# Nanobody designs against a Desulfonatronovibrio CULT domain-containing protein

Target: MFKTDPSSGSAAESATKNKNQEFTPEDYLICKACSTIITSESLAASINDSHRHVFVNPHGLVFEVRCFSKAMNISGLGPVTSEFSWFPGYSWQAVICAVCDTHLGWSYQSADNEVFFGFISDRLIARSKN

Starting nanobody, numbered sequentially along its chain: QVQLVESGGGLVQAGDSLRLSCAASGRTSSIAAMAWFRQAPGKEREFVAAIILVNGKTYYADSVRGRFTISKDNAKNTVNLRMNSLKSEDTAIYYCAATEGPDSQRSDLGQGRIYWGQGTQVTVSS

Structure prediction before any mutation:
């Protein structure tokens, strides 16, 4: 089962491609504040036919959210709730970097126990190779 | 539950001004913020401006700061976007958005359901 990259959507399988799991060069995305590895480009997912979403919250803050199927080195903050979710059908919980507590985005879980993560694009950066 | 109707779009020349309006109807008592976004052909939808309804605080994208002004009409759930000094790169479909949700305890952590209008075209010719 493999998760796909931006704008493409996950194919089959999930899949798939999953096999389309990839273990090739690490395309890690790291916390911008402390460099902790959080996810990778190979884990990018498409939710509601898009990898990227732009939202405004009730305080006027604007977030570009990128969706990923898995993440590491994060902690949940606050309650899990379905109220006012940006992704209908999913409950959400804020997530922070487990090392430096920077708010990185939200985890989402459906009633069918599908899980994905929406990370704020400008709070992750690509790890430089070299 | 919330309907948003944009109006005021049209064809103008560079340097002109234009005013867009967005009227919200339906269950509007829980709307906490309203915003304008725009989408040019072949580009992603981008943020333009937002206003917090309870206190009037405003936010702007850098590309429009100083030229555009978002304001609310105190009498109704209507938000306006005055666009001055229009440029050809301002050509886009402009969408009104409204967000509802709790905001007091989790200002940067919270989400809010968002409603979108159908959009109004603004075309700036040189």
């Amino acid at each position: 089962m493999f998760k796909t990259d931006p704008s493409s959507g996950s194919a089959a399988e999930s899949a798939t491609k999953n096999k389309n799991q990839e273990f090739t060069p690490e395309d890690y995305l790291i916390c911008k504040a402390c460099s902790t590895i959080i996810t990778s480009e190979s884990l990018a997912a498409s939710i509601n036919d898009s990898h990227r979403h732009v939202f405004v919250n009730p305080h006027g803050l604007v977030f570009e959210v990128r969706c990923f199927s898995k993440a590491m080195n994060i902690s949940g903050l606050g309650p899990v709730t379905s109220e006012f979710s940006w992704f209908p059908g999913y409950s959400w919980q804020a997530v922070i970097c487990a090392v430096c507590d920077t708010h990185l985005g939200w985890s989402y879980q459906s009633a069918d126990n599908e899980v994905f993560f929406g990370f704020i694009s400008d709070r992750l950066i690509a790890r430089s190779k070299n | 539950q919330v309907q948003l109707v944009e109006s005021g779009g049209g064809l103008v020349q560079a340097g002109d001004s234009l005013r867009l309006s967005c009227a919200a109807s339906g269950r509007t008592s829980s709307i906490a913020a309203m915003a304008w976004f725009r989408q040019a052909p072949g580009k992603e939808r981008e943020f333009v401006a937002a206003i917090i309804l309870v206190n009037g605080k405003t936010y702007y994208a850098d590309s429009v700061r100083g030229r555009f002004t978002i304001s609310k009409d105190n009498a109704k759930n209507t938000v306006n976007l005055r666009m001055n000094s229009l440029k050809s790169e301002d050509t886009a479909i402009y969408y009104c958005a409204a967000t509802e949700g709790p905001d007091s305890q989790r200002s940067d952590l919270g989400q809010g359901r968002i409603y979108w209008g159908q959009g109004t075209q603004v075309t700036v010719s040189s």

All structures and outcomes were computed predictions, with nothing measured in a laboratory.

## Design 1

Predicted affinity class for alanine 33 to serine, aspartate 108 to leucine and glutamine 111 to proline: severely compromised. No reliable pose emerged, and the starting nanobody remained the parent sequence. In its CDR3, Gln111 had packed against target Trp86, Trp92, Trp106 and Tyr108, hydrogen bonding to Tyr108 and the Trp86 backbone. Proline could not supply those bonds, a plausible but unisolated cause.

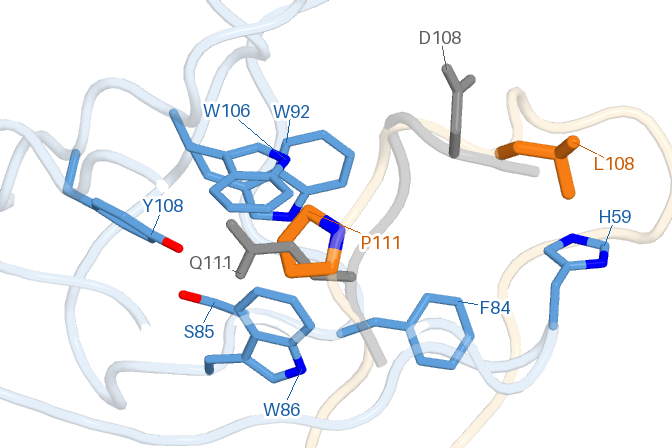
Glutamine 111 to proline and aspartate 108 to leucine near target Trp86, Trp92 and Tyr108, with old side chains gray, new ones orange and target residues blue. The close-ups each come from a single predicted structure, whose polar contacts are dashed; the text goes by what most predictions agree on, which may be fewer bonds.

## Design 2

With serine 107 to leucine, aspartate 108 to methionine and glutamine 111 to phenylalanine, the target was predicted to be held far more weakly. All were dropped. Binder Ser107 and Asp108 had made backbone hydrogen bonds to target Asn57 and His103, respectively. Phenylalanine lacked glutamine's polar tip, though no dependable pose confirmed this explanation.

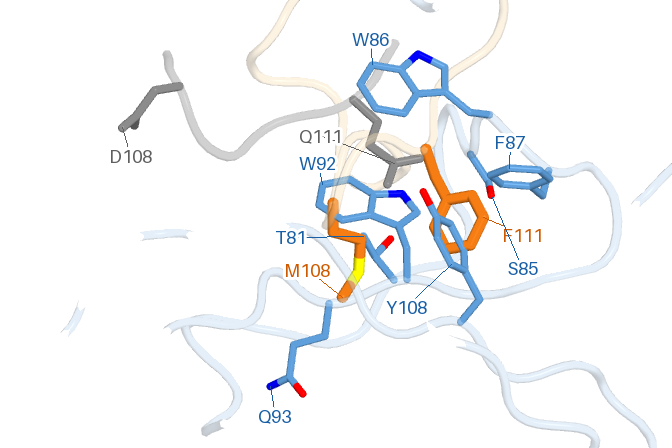
Glutamine 111 to phenylalanine and aspartate 108 to methionine, overlaid on the earlier pose near target Trp86, Trp92 and Tyr108.

## Design 3

After alanine 33 to tyrosine, proline 102 to lysine and glycine 112 to aspartate, predicted binding went down sharply. The design was discarded, its placement uncertain. Binder Ala33, in CDR1, had rested on target Pro58, and Pro102 on target Phe84. The binder's Gly112 backbone had bonded to target Trp86, where a side chain may not have fitted.

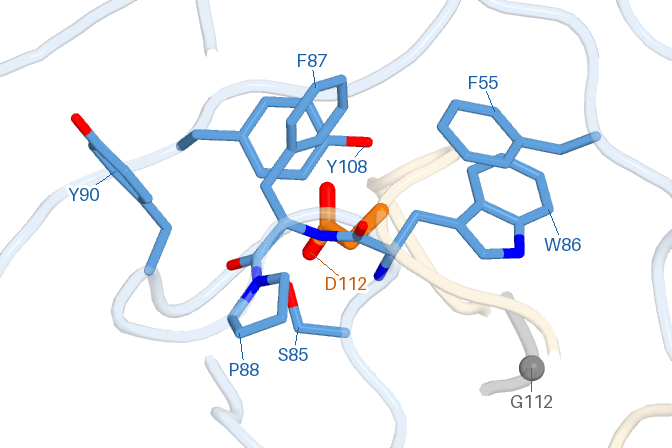
Glycine 112 to aspartate, overlaid on the earlier pose near target Phe55, Trp86 and Phe87.

## Design 4

Once alanine 35 to serine, leucine 109 to aspartate and glutamine 111 to tyrosine were introduced, the modelled interaction weakened greatly, leaving no trustworthy pose. None was kept. Binder Leu109 had packed against target Leu77, Ala94 and His103, a partly nonpolar patch that probably disfavored a charge. Tyrosine also may not have reproduced the Gln111 bonding geometry.

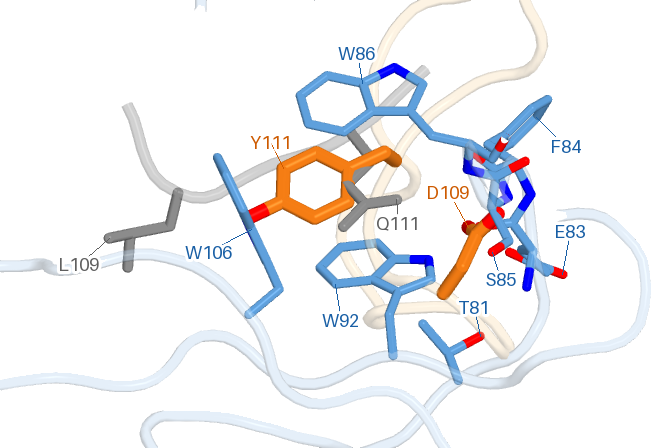
Glutamine 111 to tyrosine and leucine 109 to aspartate, overlaid on the earlier pose near target Trp86, Trp92 and Trp106.

## Design 5

Leucine 109 to glycine, glutamine 111 to glutamate and arginine 113 to lysine: a large predicted impairment. The parent sequence stood, and the new contacts were unresolved. Glutamate kept glutamine's shape but lost its hydrogen-bond donor and presumably brought charge among the target's aromatic rings. Glycine removed the packing side chain at binder position 109, while Arg113 had only grazed target Phe84.

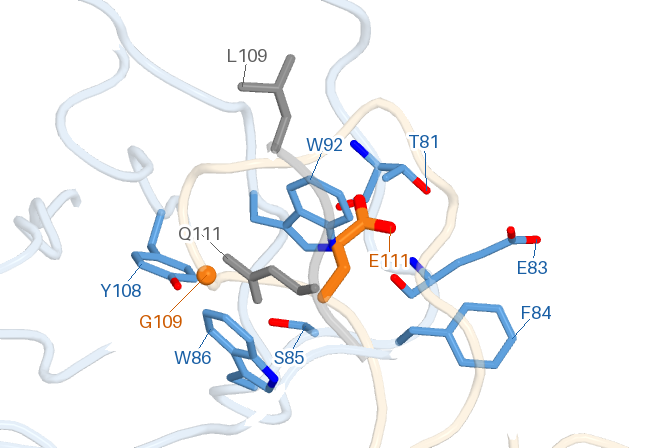
Glutamine 111 to glutamate and leucine 109 to glycine, overlaid on the earlier pose near target Trp86, Trp92 and Tyr108.

## Design 6

For proline 102 to tryptophan, aspartate 103 to threonine and arginine 106 to phenylalanine, predicted affinity was heavily compromised. The design lacked a credible pose and was set aside. Of these binder residues, only Pro102 had made a firm contact, with target Phe84. Its ring may also have held CDR3 in shape.

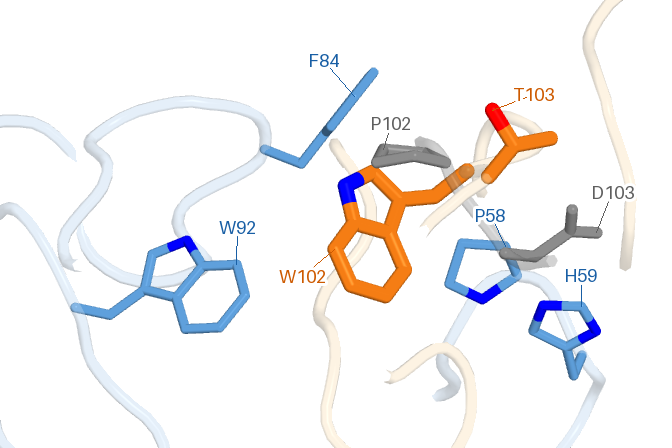
Proline 102 to tryptophan and aspartate 103 to threonine near target Pro58, His59 and Phe84.

## Design 7

With threonine 99 to asparagine, glutamate 100 to serine and proline 102 to isoleucine, the predicted hold on the target was much weaker. No pose was secure, and nothing carried forward. Binder Thr99 had bonded to the target's Val56 backbone and packed on Asn57, while Glu100 and Pro102 both met target Phe84. Losing threonine's branched shape or the Phe84 packing could have contributed.

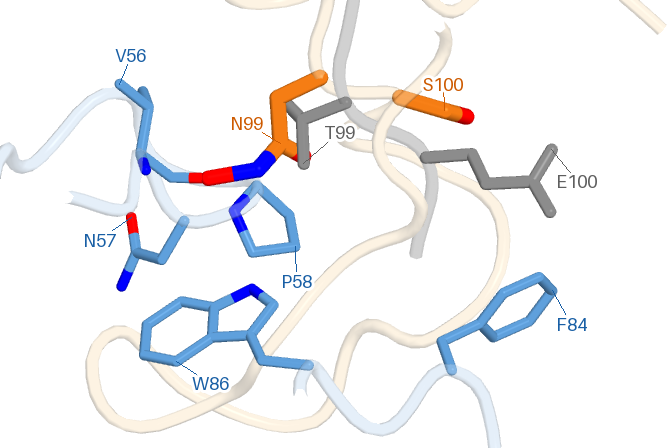
Threonine 99 to asparagine and glutamate 100 to serine near target Val56, Asn57 and Phe84.

## Design 8

Following isoleucine 52 to asparagine, arginine 106 to serine and glutamine 111 to proline, predicted binding went down. The parent sequence was retained. Binder Ile52, in CDR2, had packed on target His59, and Arg106 had merely brushed target Pro79. The new pose was unreliable, but losing the Gln111 hydrogen bonds was again a candidate cause.

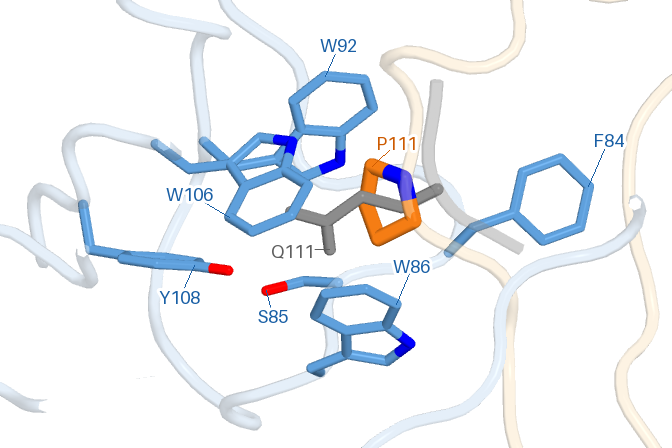
Glutamine 111 to proline near target Trp86, Trp92, Trp106 and Tyr108.

## Design 9

Once leucine 109 to phenylalanine, glycine 112 to leucine and isoleucine 114 to glycine were made, the predicted interaction weakened markedly. The design, with no convincing pose, was abandoned. Glycine removed the side chain that had packed on target Val56, and leucine may have crowded the binder's backbone bond to target Trp86.

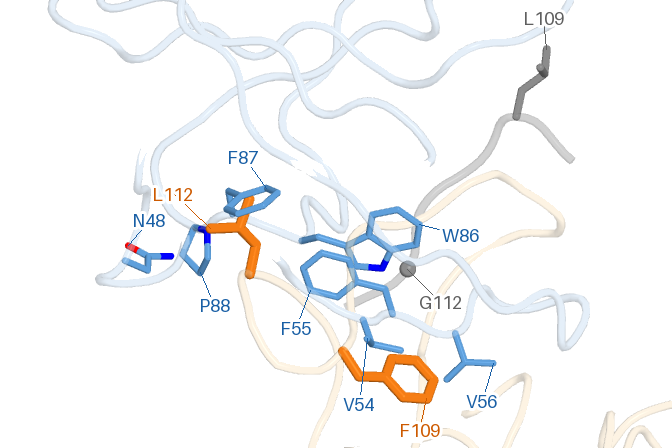
Leucine 109 to phenylalanine and glycine 112 to leucine, overlaid on the earlier pose near target Phe55, Val56 and Trp86.

## Design 10

Isoleucine 52 to asparagine, threonine 99 to valine and leucine 109 to phenylalanine: a large predicted improvement. This became the parent sequence.

Binder Asn52 still packed on target His59 and added a hydrogen bond to its backbone. Val99 gave up threonine's hydrogen bond but packed along target Val56, Asn57 and Pro58, suggesting that a branched nonpolar shape suited this stretch. Phe109 kept leucine's contacts. Elsewhere, binder Glu44 no longer sat near the like-charged target Glu64. Asn52 and Phe109 had each appeared in a losing design, so their accompanying substitutions evidently mattered.

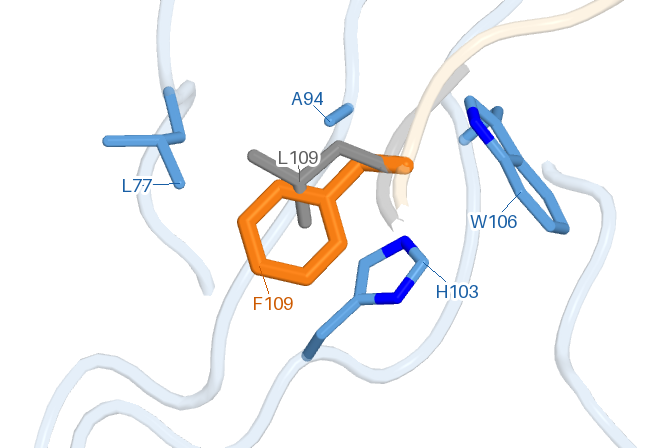
Leucine 109 to phenylalanine beside target Leu77, Ala94, His103 and Trp106.

## Design 11

Predicted affinity class for alanine 33 to serine, phenylalanine 109 to threonine and isoleucine 114 to methionine: improved. All three entered the parent sequence.

Binder Ser33 traded packing on target Pro58 for a hydrogen bond to the target's Asn57 backbone. Met114 preserved contacts with target Phe55 and Val56. Thr109 lost target Leu77 and Ala94 but retained His103 packing and its backbone bond to target Trp106, so bulk there appeared dispensable.

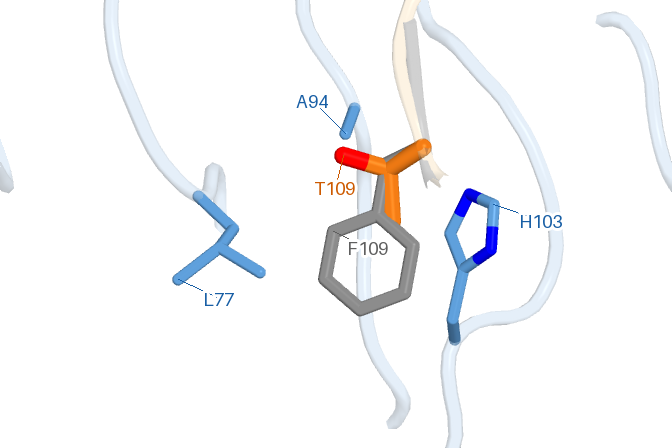
Phenylalanine 109 to threonine beside target Leu77, Ala94 and His103.

## Design 12

With alanine 32 to glycine, aspartate 108 to leucine and glycine 110 to isoleucine, the target was expected to be held more tightly. This became the parent sequence.

Binder Asp108 and Gly110 had by then made only glancing contacts. Leu108 packed on target His59 and Leu61, Ile110 packed on target Pro58, His59 and Trp92, and both backbones bonded to target Asn57. These nonpolar side chains probably filled unused space around that loop. Binder Gly32 largely released target Pro58, while Ser33 gained packing and a backbone bond there.

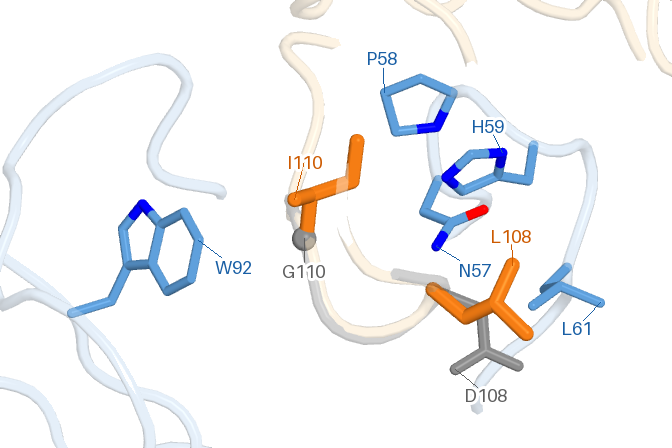
Aspartate 108 to leucine and glycine 110 to isoleucine against target Asn57, Pro58, His59, Leu61 and Trp92.

## Design 13

After alanine 35 to glutamine, glycine 101 to aspartate and isoleucine 110 to leucine, predicted binding fell steeply. None was adopted, and no pose was reliable. Binder Ala35 had lightly touched target Val56, and Gly101 target Pro58 and Phe84, so larger polar residues may not have fitted. Leucine's different branching could also have disturbed the packing Ile110 had provided.

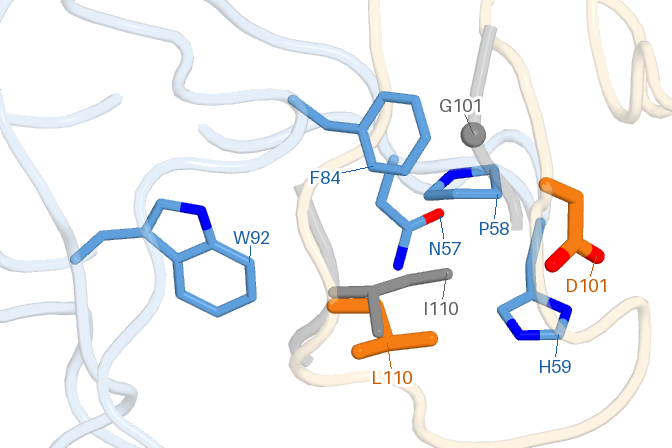
Isoleucine 110 to leucine and glycine 101 to aspartate near target Pro58, His59, Phe84 and Trp92.

## Design 14

Once serine 33 to alanine, leucine 108 to tyrosine and glycine 112 to leucine were introduced, the computed interaction weakened drastically. The parent sequence stayed, and the new contacts were undetermined. Alanine removed the hydroxyl that had bonded to target Asn57, and tyrosine may have been too bulky beside target His59 and Leu61. Every design replacing binder Gly112 had now fared badly.

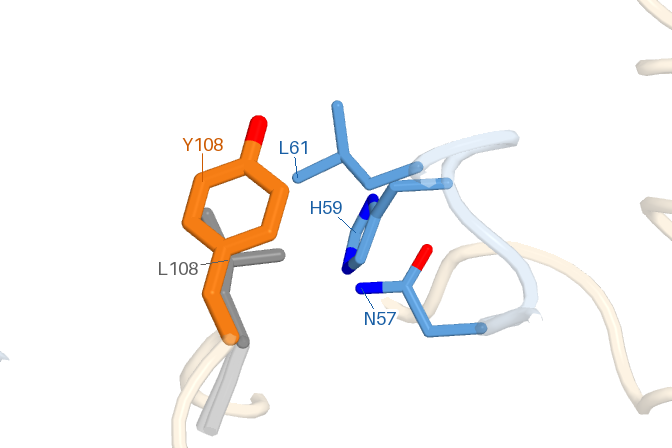
Leucine 108 to tyrosine near target Asn57, His59 and Leu61.

## Design 15

Serine 104 to aspartate, glutamine 111 to proline and methionine 114 to glutamine: a predicted impairment, and none was kept. Binder Pro111 still packed on target Trp86 and Trp92 but lost Trp106, Tyr108 and glutamine's hydrogen bonds, the likeliest explanation. Binder Gln114 exchanged packing on target Val56 for a bond to its backbone, and Ile110 slipped off target His59. Position 104 made no steady contact either way.

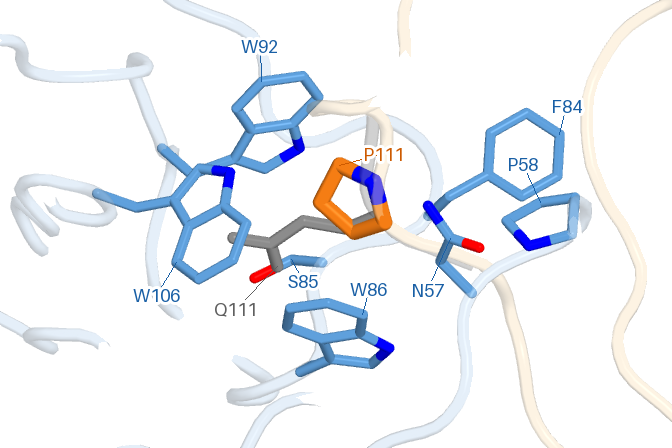
Glutamine 111 to proline near target Trp86, Trp92 and Trp106.

## What the predictions favored

Design 12 was best overall, with a confidently modelled interface and predicted binding far better than the start. It carried Gly32, Ser33, Asn52, Val99, Leu108, Thr109, Ile110 and Met114.

Final sequence: QVQLVESGGGLVQAGDSLRLSCAASGRTSSIGSMAWFRQAPGKEREFVAAINLVNGKTYYADSVRGRFTISKDNAKNTVNLRMNSLKSEDTAIYYCAAVEGPDSQRSLTIQGRMYWGQGTQVTVSS

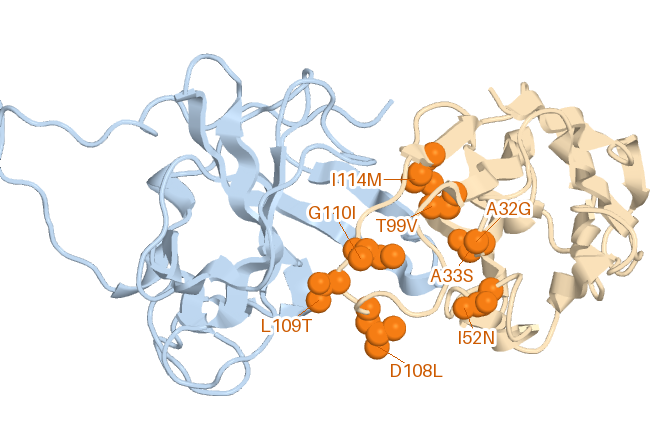
The final complex, with the target pale blue, the binder pale orange and side chains differing from the start as orange spheres.

Substitutions always came in groups, so individual preferences were inferences. The predictions favored binder Gln111 among the target's aromatic rings, with Gly112 bonding to target Trp86. Along target Phe55 to Leu61, they favored nonpolar packing from binder Val99, Leu108, Ile110 and Met114, and small polar residues, Ser33 and Asn52, bonding to the target's backbone. Framework Phe37 and Phe47 covered target Val56, while binder Glu100 and Pro102 met target Phe84. Binder position 109 tolerated leucine, phenylalanine or threonine.

The predictions argued against replacing binder Gln111, Gly112 or Pro102, enlarging Ala35, or placing aspartate or glycine at position 109.